# Side-chain changes in a minibinder against Asp3

Target, the bacterial accessory Sec system protein Asp3: MNFFKTHDIDTYGGPLVMLPKSDANIWQGCVDLKPEEHYSLACSQHNYLSVLAVEGVQTIILGDEPLPTFAVHKLDTSEIFIFRAYWINDESHIDTHIKNIVDGHHKYQPLEETSIFINDVEWVIFDSAFTFKDKEDSIEVKFTHKNCLYKIQTYLYEAYDISFLIHSFKYYNEL

Starting minibinder, 63 residues: RRLTAREREALRELRIVFIVHYLRWRREGSQEGYREAYALAEIMARRFPNRSLRRKAERLRAA

Computed backbone of the complex, before any changes:
């Protein structure tokens, strides 16, 4: 089973924003902490993952906890996973846990389910407090299908040495 | 360990103030902004044991 894992990004304790790379400059982050600002909107979300329209752009907000975050692309399917680490005691075990998760060898009830329409395949994730220009770091996600619906399921994975919050993105094939 | 709801709220309050000072430094070059942002980053990293907050505070110290 082959997968590609990005580097991880960190925050100063706020939500992450995820949106199409071509539209990322619409995100204005924080200026004066007024309630109408994009950062204030991100902080007002209560789900682990929220889907909303910002200036006409489909946008995802990842919950407001300071979690190292990376993406995993499962190379033989259309599945993409966002991993957010509560803790990692030993990095040598990470790939084993990722394989267990992406291969579906565990069974978890999703904490949340939603969907998003993907019309651009290139997306970026960065700290929602900043504009795309001001960000320190970002990770990129490339979806395999465009102009289609993706189902998003959120899971908690816990083992002795590792704990992840996981958002799986699965292309919605006809049923 | 995961943060409690109360810990997340306390962190959010500190983070909000942190970001104002951090952006003054990044956008305007304010040295007062840098000092205030770094002080808050250290407070957050000490109060909330978390890998991200420690790494960010260390990165800010080196700047």
């Amino acid at each position: 089973m082959n997968f590609f894992k990005t580097h991880d990004i960190d925050t100063y304790g706020g939500p992450l924003v995820m949106l199409p790379k071509s539209d990322a400059n619409i995100w204005q982050g924080c200026v004066d902490l007024k309630p109408e600002e994009h950062y204030s909107l991100a902080c007002s979300q209560h789900n682990y993952l929220s889907v909303l329209a910002v200036e006409g752009v489909q946008t995802i907000i990842l919950g407001d906890e300071p979690l190292p975050t990376f993406a995993v692309h499962k190379l033989d399917t259309s599945e993409i996973f966002i991993f957010r680490a509560y803790w990692i005691n030993d990095e040598s075990h990470i790939d084993t846990h990722i394989k267990n998760i992406v291969d579906g060898h565990h069974k978890y009830q999703p904490l949340e389910e939603t969907s998003i329409f993907i019309n651009d395949v290139e997306w970026v994730i960065f700290d929602s407090a900043f504009t795309f220009k001001d960000k320190e770091d970002s990770i990129e996600v490339k979806f395999t299908h465009k102009n289609c619906l993706y189902k998003i399921q959120t899971y908690l994975y816990e083992a002795y040495d590792i704990s992840f919050l996981i958002h799986s993105f699965k292309y919605y094939n006809e049923l | 360990r995961r943060l409690t709801a109360r810990e997340r709220e306390a962190l959010r309050e500190l983070r909000i103030v942190f970001i104002v000072h951090y952006l003054r430094w990044r956008r305007e070059g304010s040295q007062e902004g840098y000092r205030e942002a770094y002080a808050l980053a250290e407070i957050m990293a000490r109060r909330f044991p978390n890998r991200s907050l420690r790494r960010k505070a260390e990165r800010l110290r080196a700047a």

The site on Asp3 is made mostly of loops. Binder helix 1 lies across target Y12, G13, G14, L33, Y39 and F130. Helix 3 and the loop before it meet target D10, Y12 and P66, while the binder's N-terminal loop reaches target E65, Y86 and E158. Several acidic target side chains pair with basic ones on the binder.

All structures and binding effects described here are computed, not measured. Each mutant is compared with the baseline, the best design up to that point, which is initially the starting sequence.

## F18I

Predicted affinity falls with F18I in helix 1. The phenylalanine rests against target Y12, and a shorter, β-branched isoleucine may be a poor substitute in this aromatic pairing. The mutant cannot be placed reliably on the target, so its contacts are unknown and the explanation is tentative.

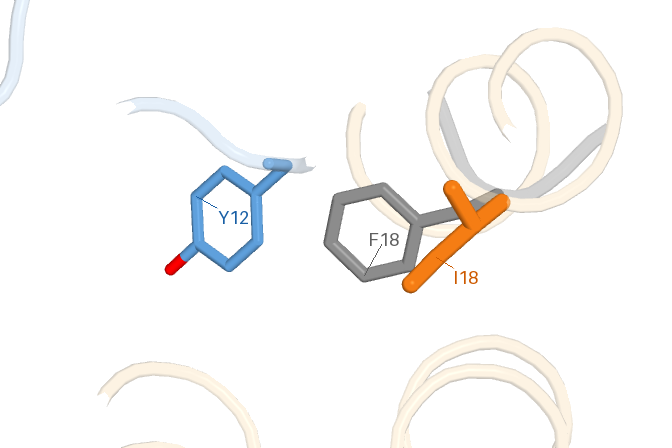
F18I beside target Y12, with the old side chain in gray, the new one in orange and the target residue in blue. Dashes in these pictures mark polar contacts in a single prediction; the text goes by what most predictions agree on, which may be fewer bonds.

## R55H

R55H, in helix 3, leaves predicted binding essentially unchanged. The arginine forms salt bridges with target D8 and D10, whereas histidine makes no lasting contact. These ion pairs may contribute little overall, as is common when water competes for the charges.

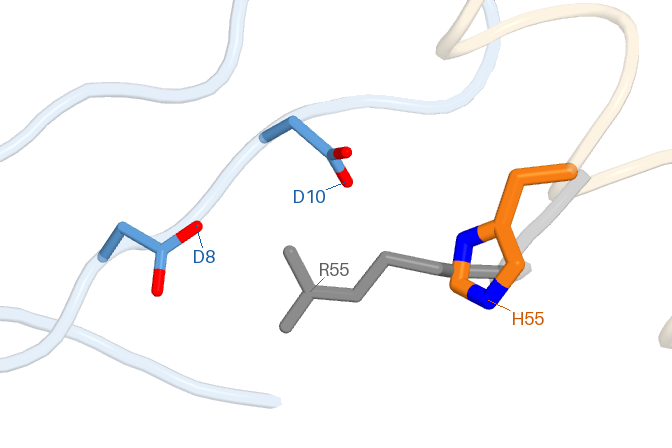
R55H with target D8 and D10.

## S52V

Predicted affinity rises sharply with S52V, also in helix 3. Serine touches target D10 and P66 and hydrogen-bonds to D10. Valine gives up that bond but keeps both neighbors and extends to target L67 and P68, so fuller coverage of this loop plausibly explains the gain.

Contacts shift elsewhere too: binder R8 gains a salt bridge to target D64, while binder R55 and K56 lose theirs to target D8 and E136, respectively. This mutant becomes the baseline.

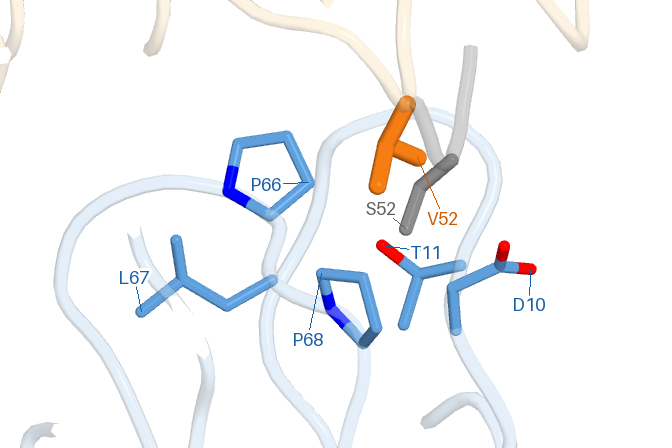
S52V among target D10, T11, P66, L67 and P68.

## R2I

R2I, in the N-terminal loop, is expected to reduce affinity greatly. Both side chains lie against target Y86 and L156, but only arginine forms a salt bridge with target E158. Losing that charge pair is the likely cost, and the baseline keeps R2.

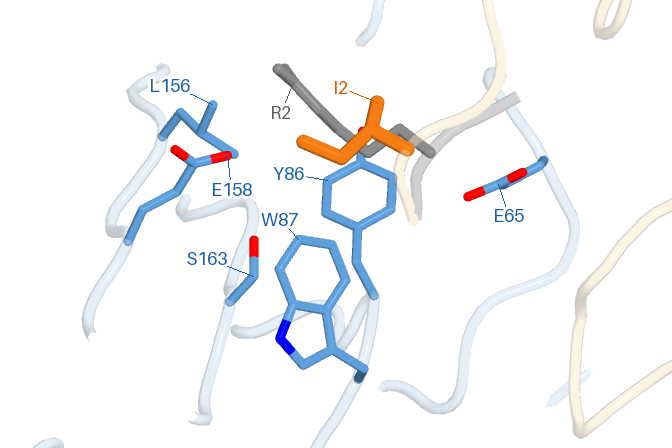
R2I with nearby target residues, including Y86, L156 and E158.

## Y22M

Predicted binding is reduced by Y22M in helix 1. Tyrosine contacts target Y12 and F130 and hydrogen-bonds to target Y12 and E136. Methionine retains only nonpolar contact with Y12, which suggests that this mixed surface suits an aromatic ring with a polar tip.

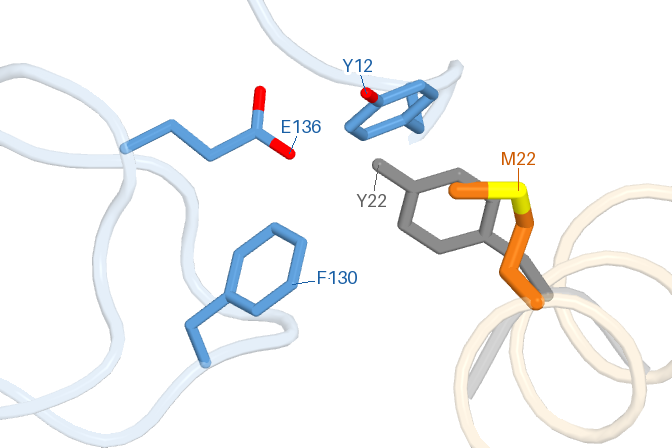
Y22M with target Y12, F130 and E136.

## R1W

With R1W at the binder's N-terminus, predicted affinity falls steeply. Arginine only grazes target W87, and tryptophan makes similarly faint contact with target E65, Y86 and W87. The contacts do not explain so large a loss.

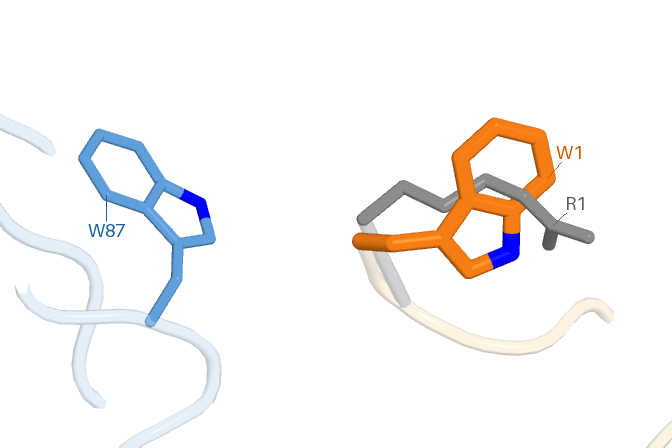
R1W near target W87.

## L3Y

L3Y strongly reduces predicted binding. In the N-terminal loop, leucine sits against target E65 and makes a backbone hydrogen bond to it. Tyrosine touches target E65 and P66 but loses that bond, perhaps because the larger ring displaces the loop. The hydrogen bond from binder N50 to target E65 also disappears, and new salt bridges elsewhere do not make up the difference.

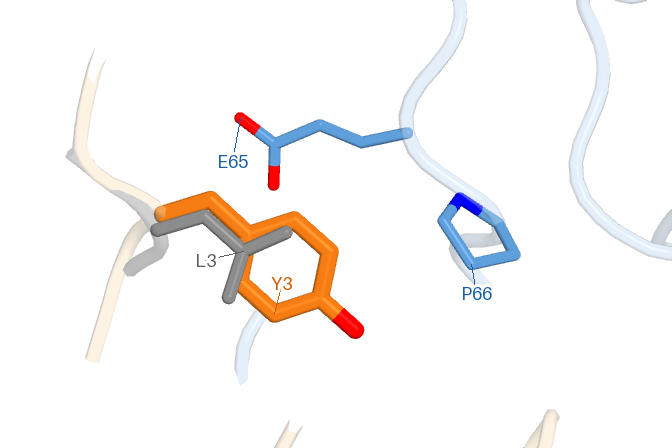
L3Y beside target E65 and P66.

## L53V

A large fall in predicted affinity follows L53V in helix 3. Leucine reaches target P66, while the shorter valine hardly meets it. Lost reach is a likely cause, and valine's lower helix propensity may add to it.

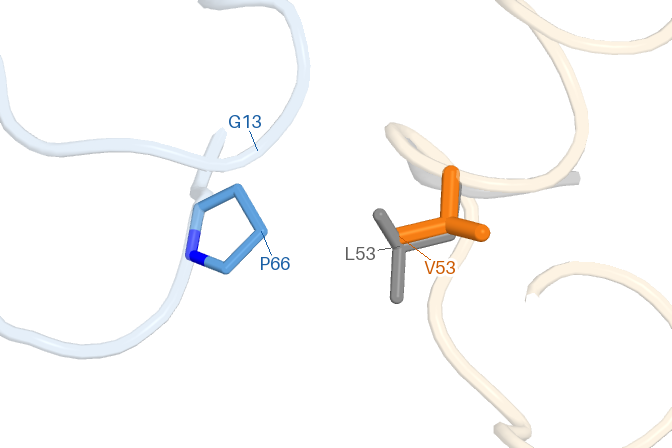
L53V with target G13 and P66.

## L23Y

L23Y, in helix 1, is expected to reduce affinity substantially. Leucine fits against target C30 and F130, whereas tyrosine keeps F130 and trades C30 for target D134. Farther away, the salt bridge from binder R2 to target E158 is lost, as is the contact of binder I16 with target L33. The ring may be too bulky here, shifting how the whole binder sits.

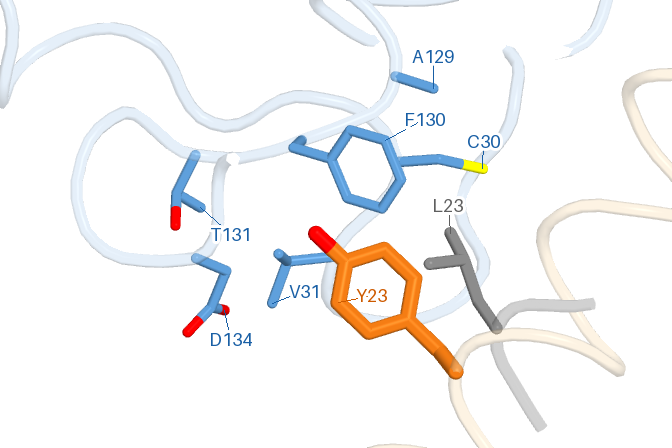
L23Y with surrounding target residues, including C30, F130 and D134.

## R12T

Predicted binding stays about the same with R12T in helix 1. Arginine hydrogen-bonds to target H46 and the backbone of target C43, while threonine merely brushes C43. Those bonds appear dispensable, and the baseline stays as it is.

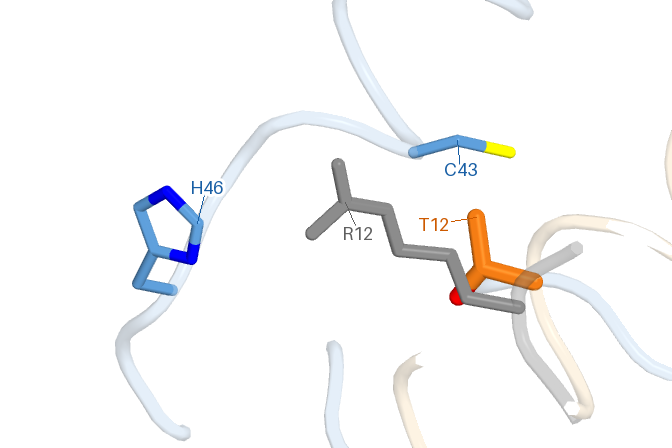
R12T near target C43 and H46.

## R12W

R12W likewise leaves predicted affinity roughly level. Tryptophan replaces the arginine's hydrogen bonds with packing against target C43. Since small, aromatic and charged side chains fare alike, position 12 seems permissive. R12 is retained.

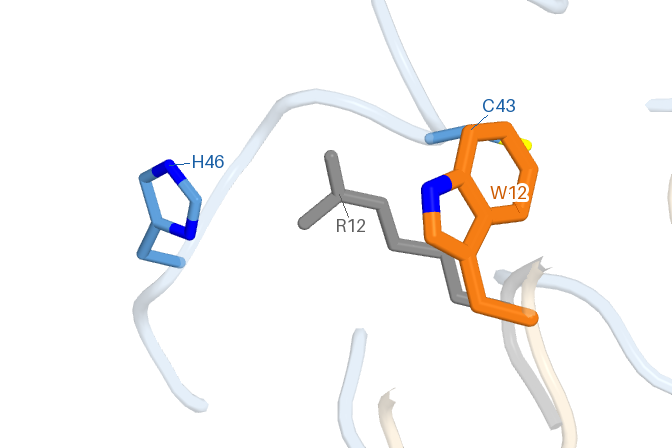
R12W near target C43 and H46.

## I16H

I16H, in helix 1, has no clear effect on predicted binding. Histidine preserves the isoleucine's contact with target L33 and adds target C43. The extra neighbor brings no evident benefit, and the mutation is not carried forward.

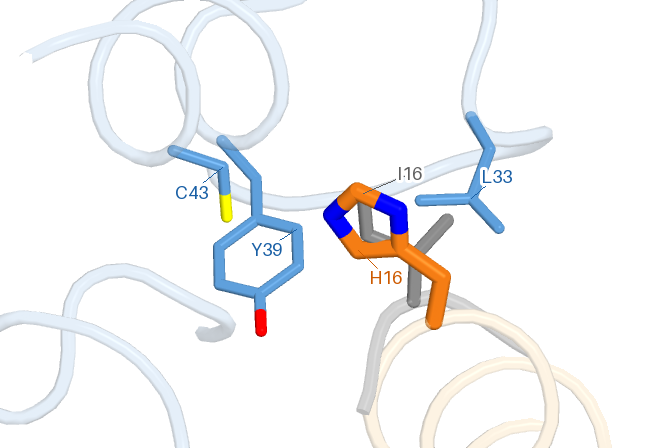
I16H with target L33, Y39 and C43.

## R15M

Predicted binding is improved by R15M in helix 1. Arginine lies over target G13 and G14 and hydrogen-bonds to the G13 backbone. Methionine loses the bond, still covers both glycines and also contacts target Y39. A flexible, neutral chain may fit this surface without the cost of stripping water from a charge. The baseline is now R15M/S52V.

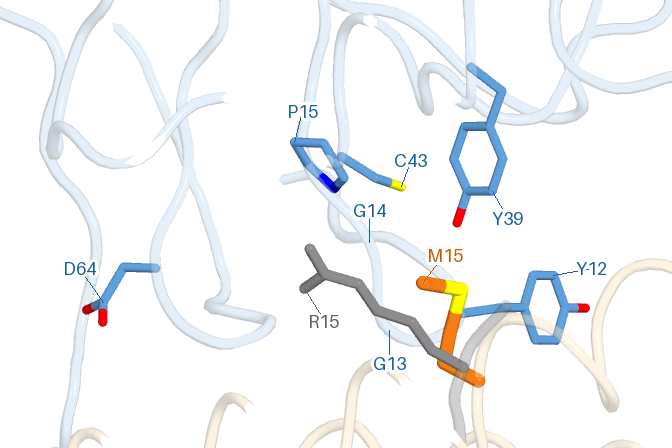
R15M with nearby target residues, including G13, G14 and Y39.

## R2F

R2F lowers predicted affinity. Phenylalanine keeps the contacts with target Y86 and L156 and also lies against target E158 and S163, but it cannot form the salt bridge to E158. Together with R2I, this suggests that nonpolar contact does not replace the positive charge at position 2.

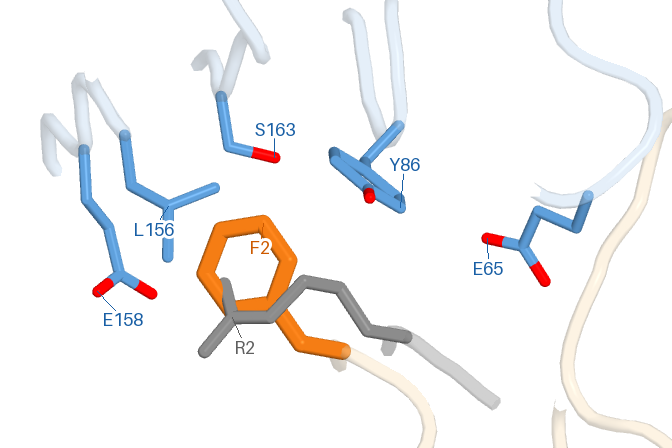
R2F with target residues including Y86, L156, E158 and S163.

## K56I

K56I, in helix 3, is expected to enhance affinity. Lysine touches target Y12 and forms a salt bridge with target D10. Isoleucine keeps only the Y12 contact, and elsewhere binder R8 gains contact with target E65. The contacts alone do not account for the gain, though a nonpolar side chain may be easier to bury beside the tyrosine ring. The baseline becomes R15M/S52V/K56I.

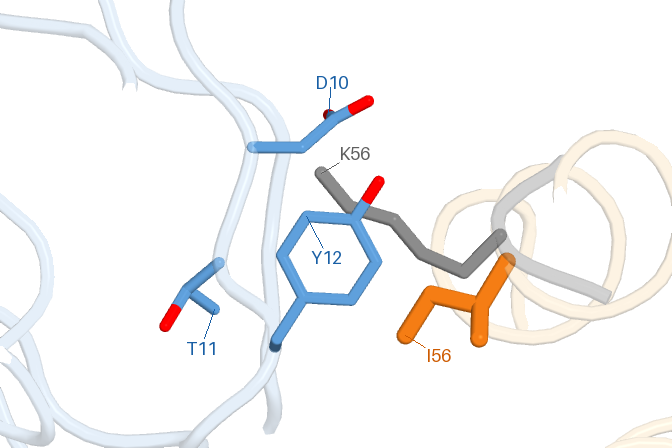
K56I beside target D10, T11 and Y12.

## V52N

Predicted affinity holds about steady with V52N. Like valine, asparagine contacts target D10, P66, L67 and P68, and it adds a hydrogen bond to the backbone of target T11. Because a polar residue does about as well, valine's advantage over serine probably lies more in filling this space than in hydrophobicity alone. V52 stays in the baseline.

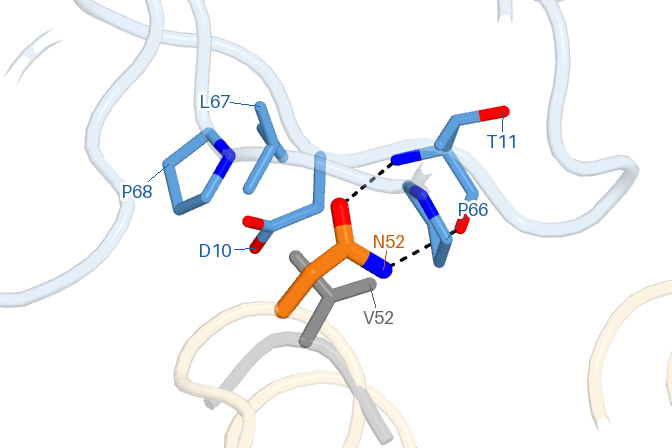
V52N among target D10, T11, P66, L67 and P68.

## I16H on R15M/S52V/K56I

On this baseline, I16H again leaves predicted binding essentially unchanged. Isoleucine and histidine now both contact target L33, Y39 and C43, so the patch appears to accept either. I16 is kept.

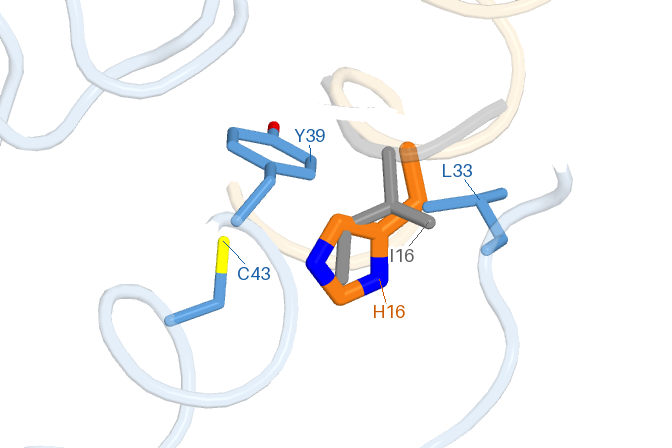
I16H beside target L33, Y39 and C43.

## N50V

Predicted affinity falls when N50V alters the loop before helix 3. Asparagine hydrogen-bonds to target E65 and the backbone of target P66. Valine's side chain can make neither bond and scarcely reaches these residues, so it seems to remove a polar anchor without supplying packing in return.

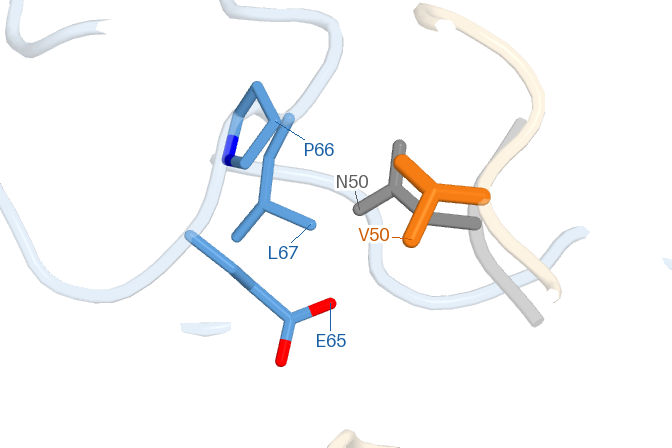
N50V with target E65, P66 and L67.

## F18Y

F18Y is expected to reduce affinity. The phenylalanine's contact with target Y12 becomes marginal with tyrosine, although binder R59 now meets that target ring. The added hydroxyl may force a less favorable placement. With isoleucine also disfavored, position 18 seems to prefer a plain aromatic ring, and F18 remains.

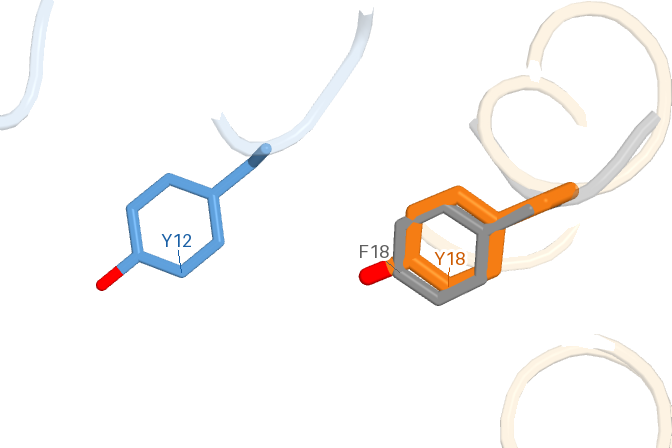
F18Y beside target Y12.

## The overall best design: R15M/S52V/K56I

The best design of the series carries R15M/S52V/K56I. Its predicted binding is greatly improved over the start, and its interface is modelled with confidence.

Final sequence: RRLTAREREALRELMIVFIVHYLRWRREGSQEGYREAYALAEIMARRFPNRVLRRIAERLRAA

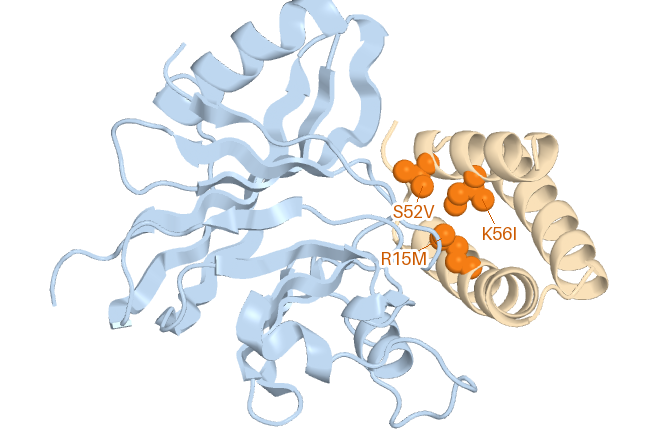
The whole final complex, with the target in pale blue, the binder in pale orange and the side chains changed by R15M/S52V/K56I as orange spheres.

## What Asp3 wants from a binder

Along target E65 to P68, the predictions favor a close fit supported by hydrogen bonds. Binder position 52 does best with a side chain that reaches target L67 and P68, as valine and asparagine do. Around it, leucine is preferred to valine at 53, asparagine to valine at 50, and leucine to tyrosine at 3.

Around target Y12, the adjoining glycines and F130, the predictions favor uncharged binder side chains of the appropriate shape: methionine at 15, phenylalanine at 18, tyrosine at 22, leucine at 23 and isoleucine at 56. Losing the ring at 18 or 22, or introducing tyrosine at 18 or 23, reduces predicted affinity.

Although the site is acidic, positive charge is favored only selectively. Binder R2, paired with target E158, is worth keeping, and tryptophan in place of binder R1 is best avoided, though the reason is unclear. Binder positions 12, 16 and 55 tolerate the substitutions tried, so they appear to offer the most freedom at little cost in predicted binding.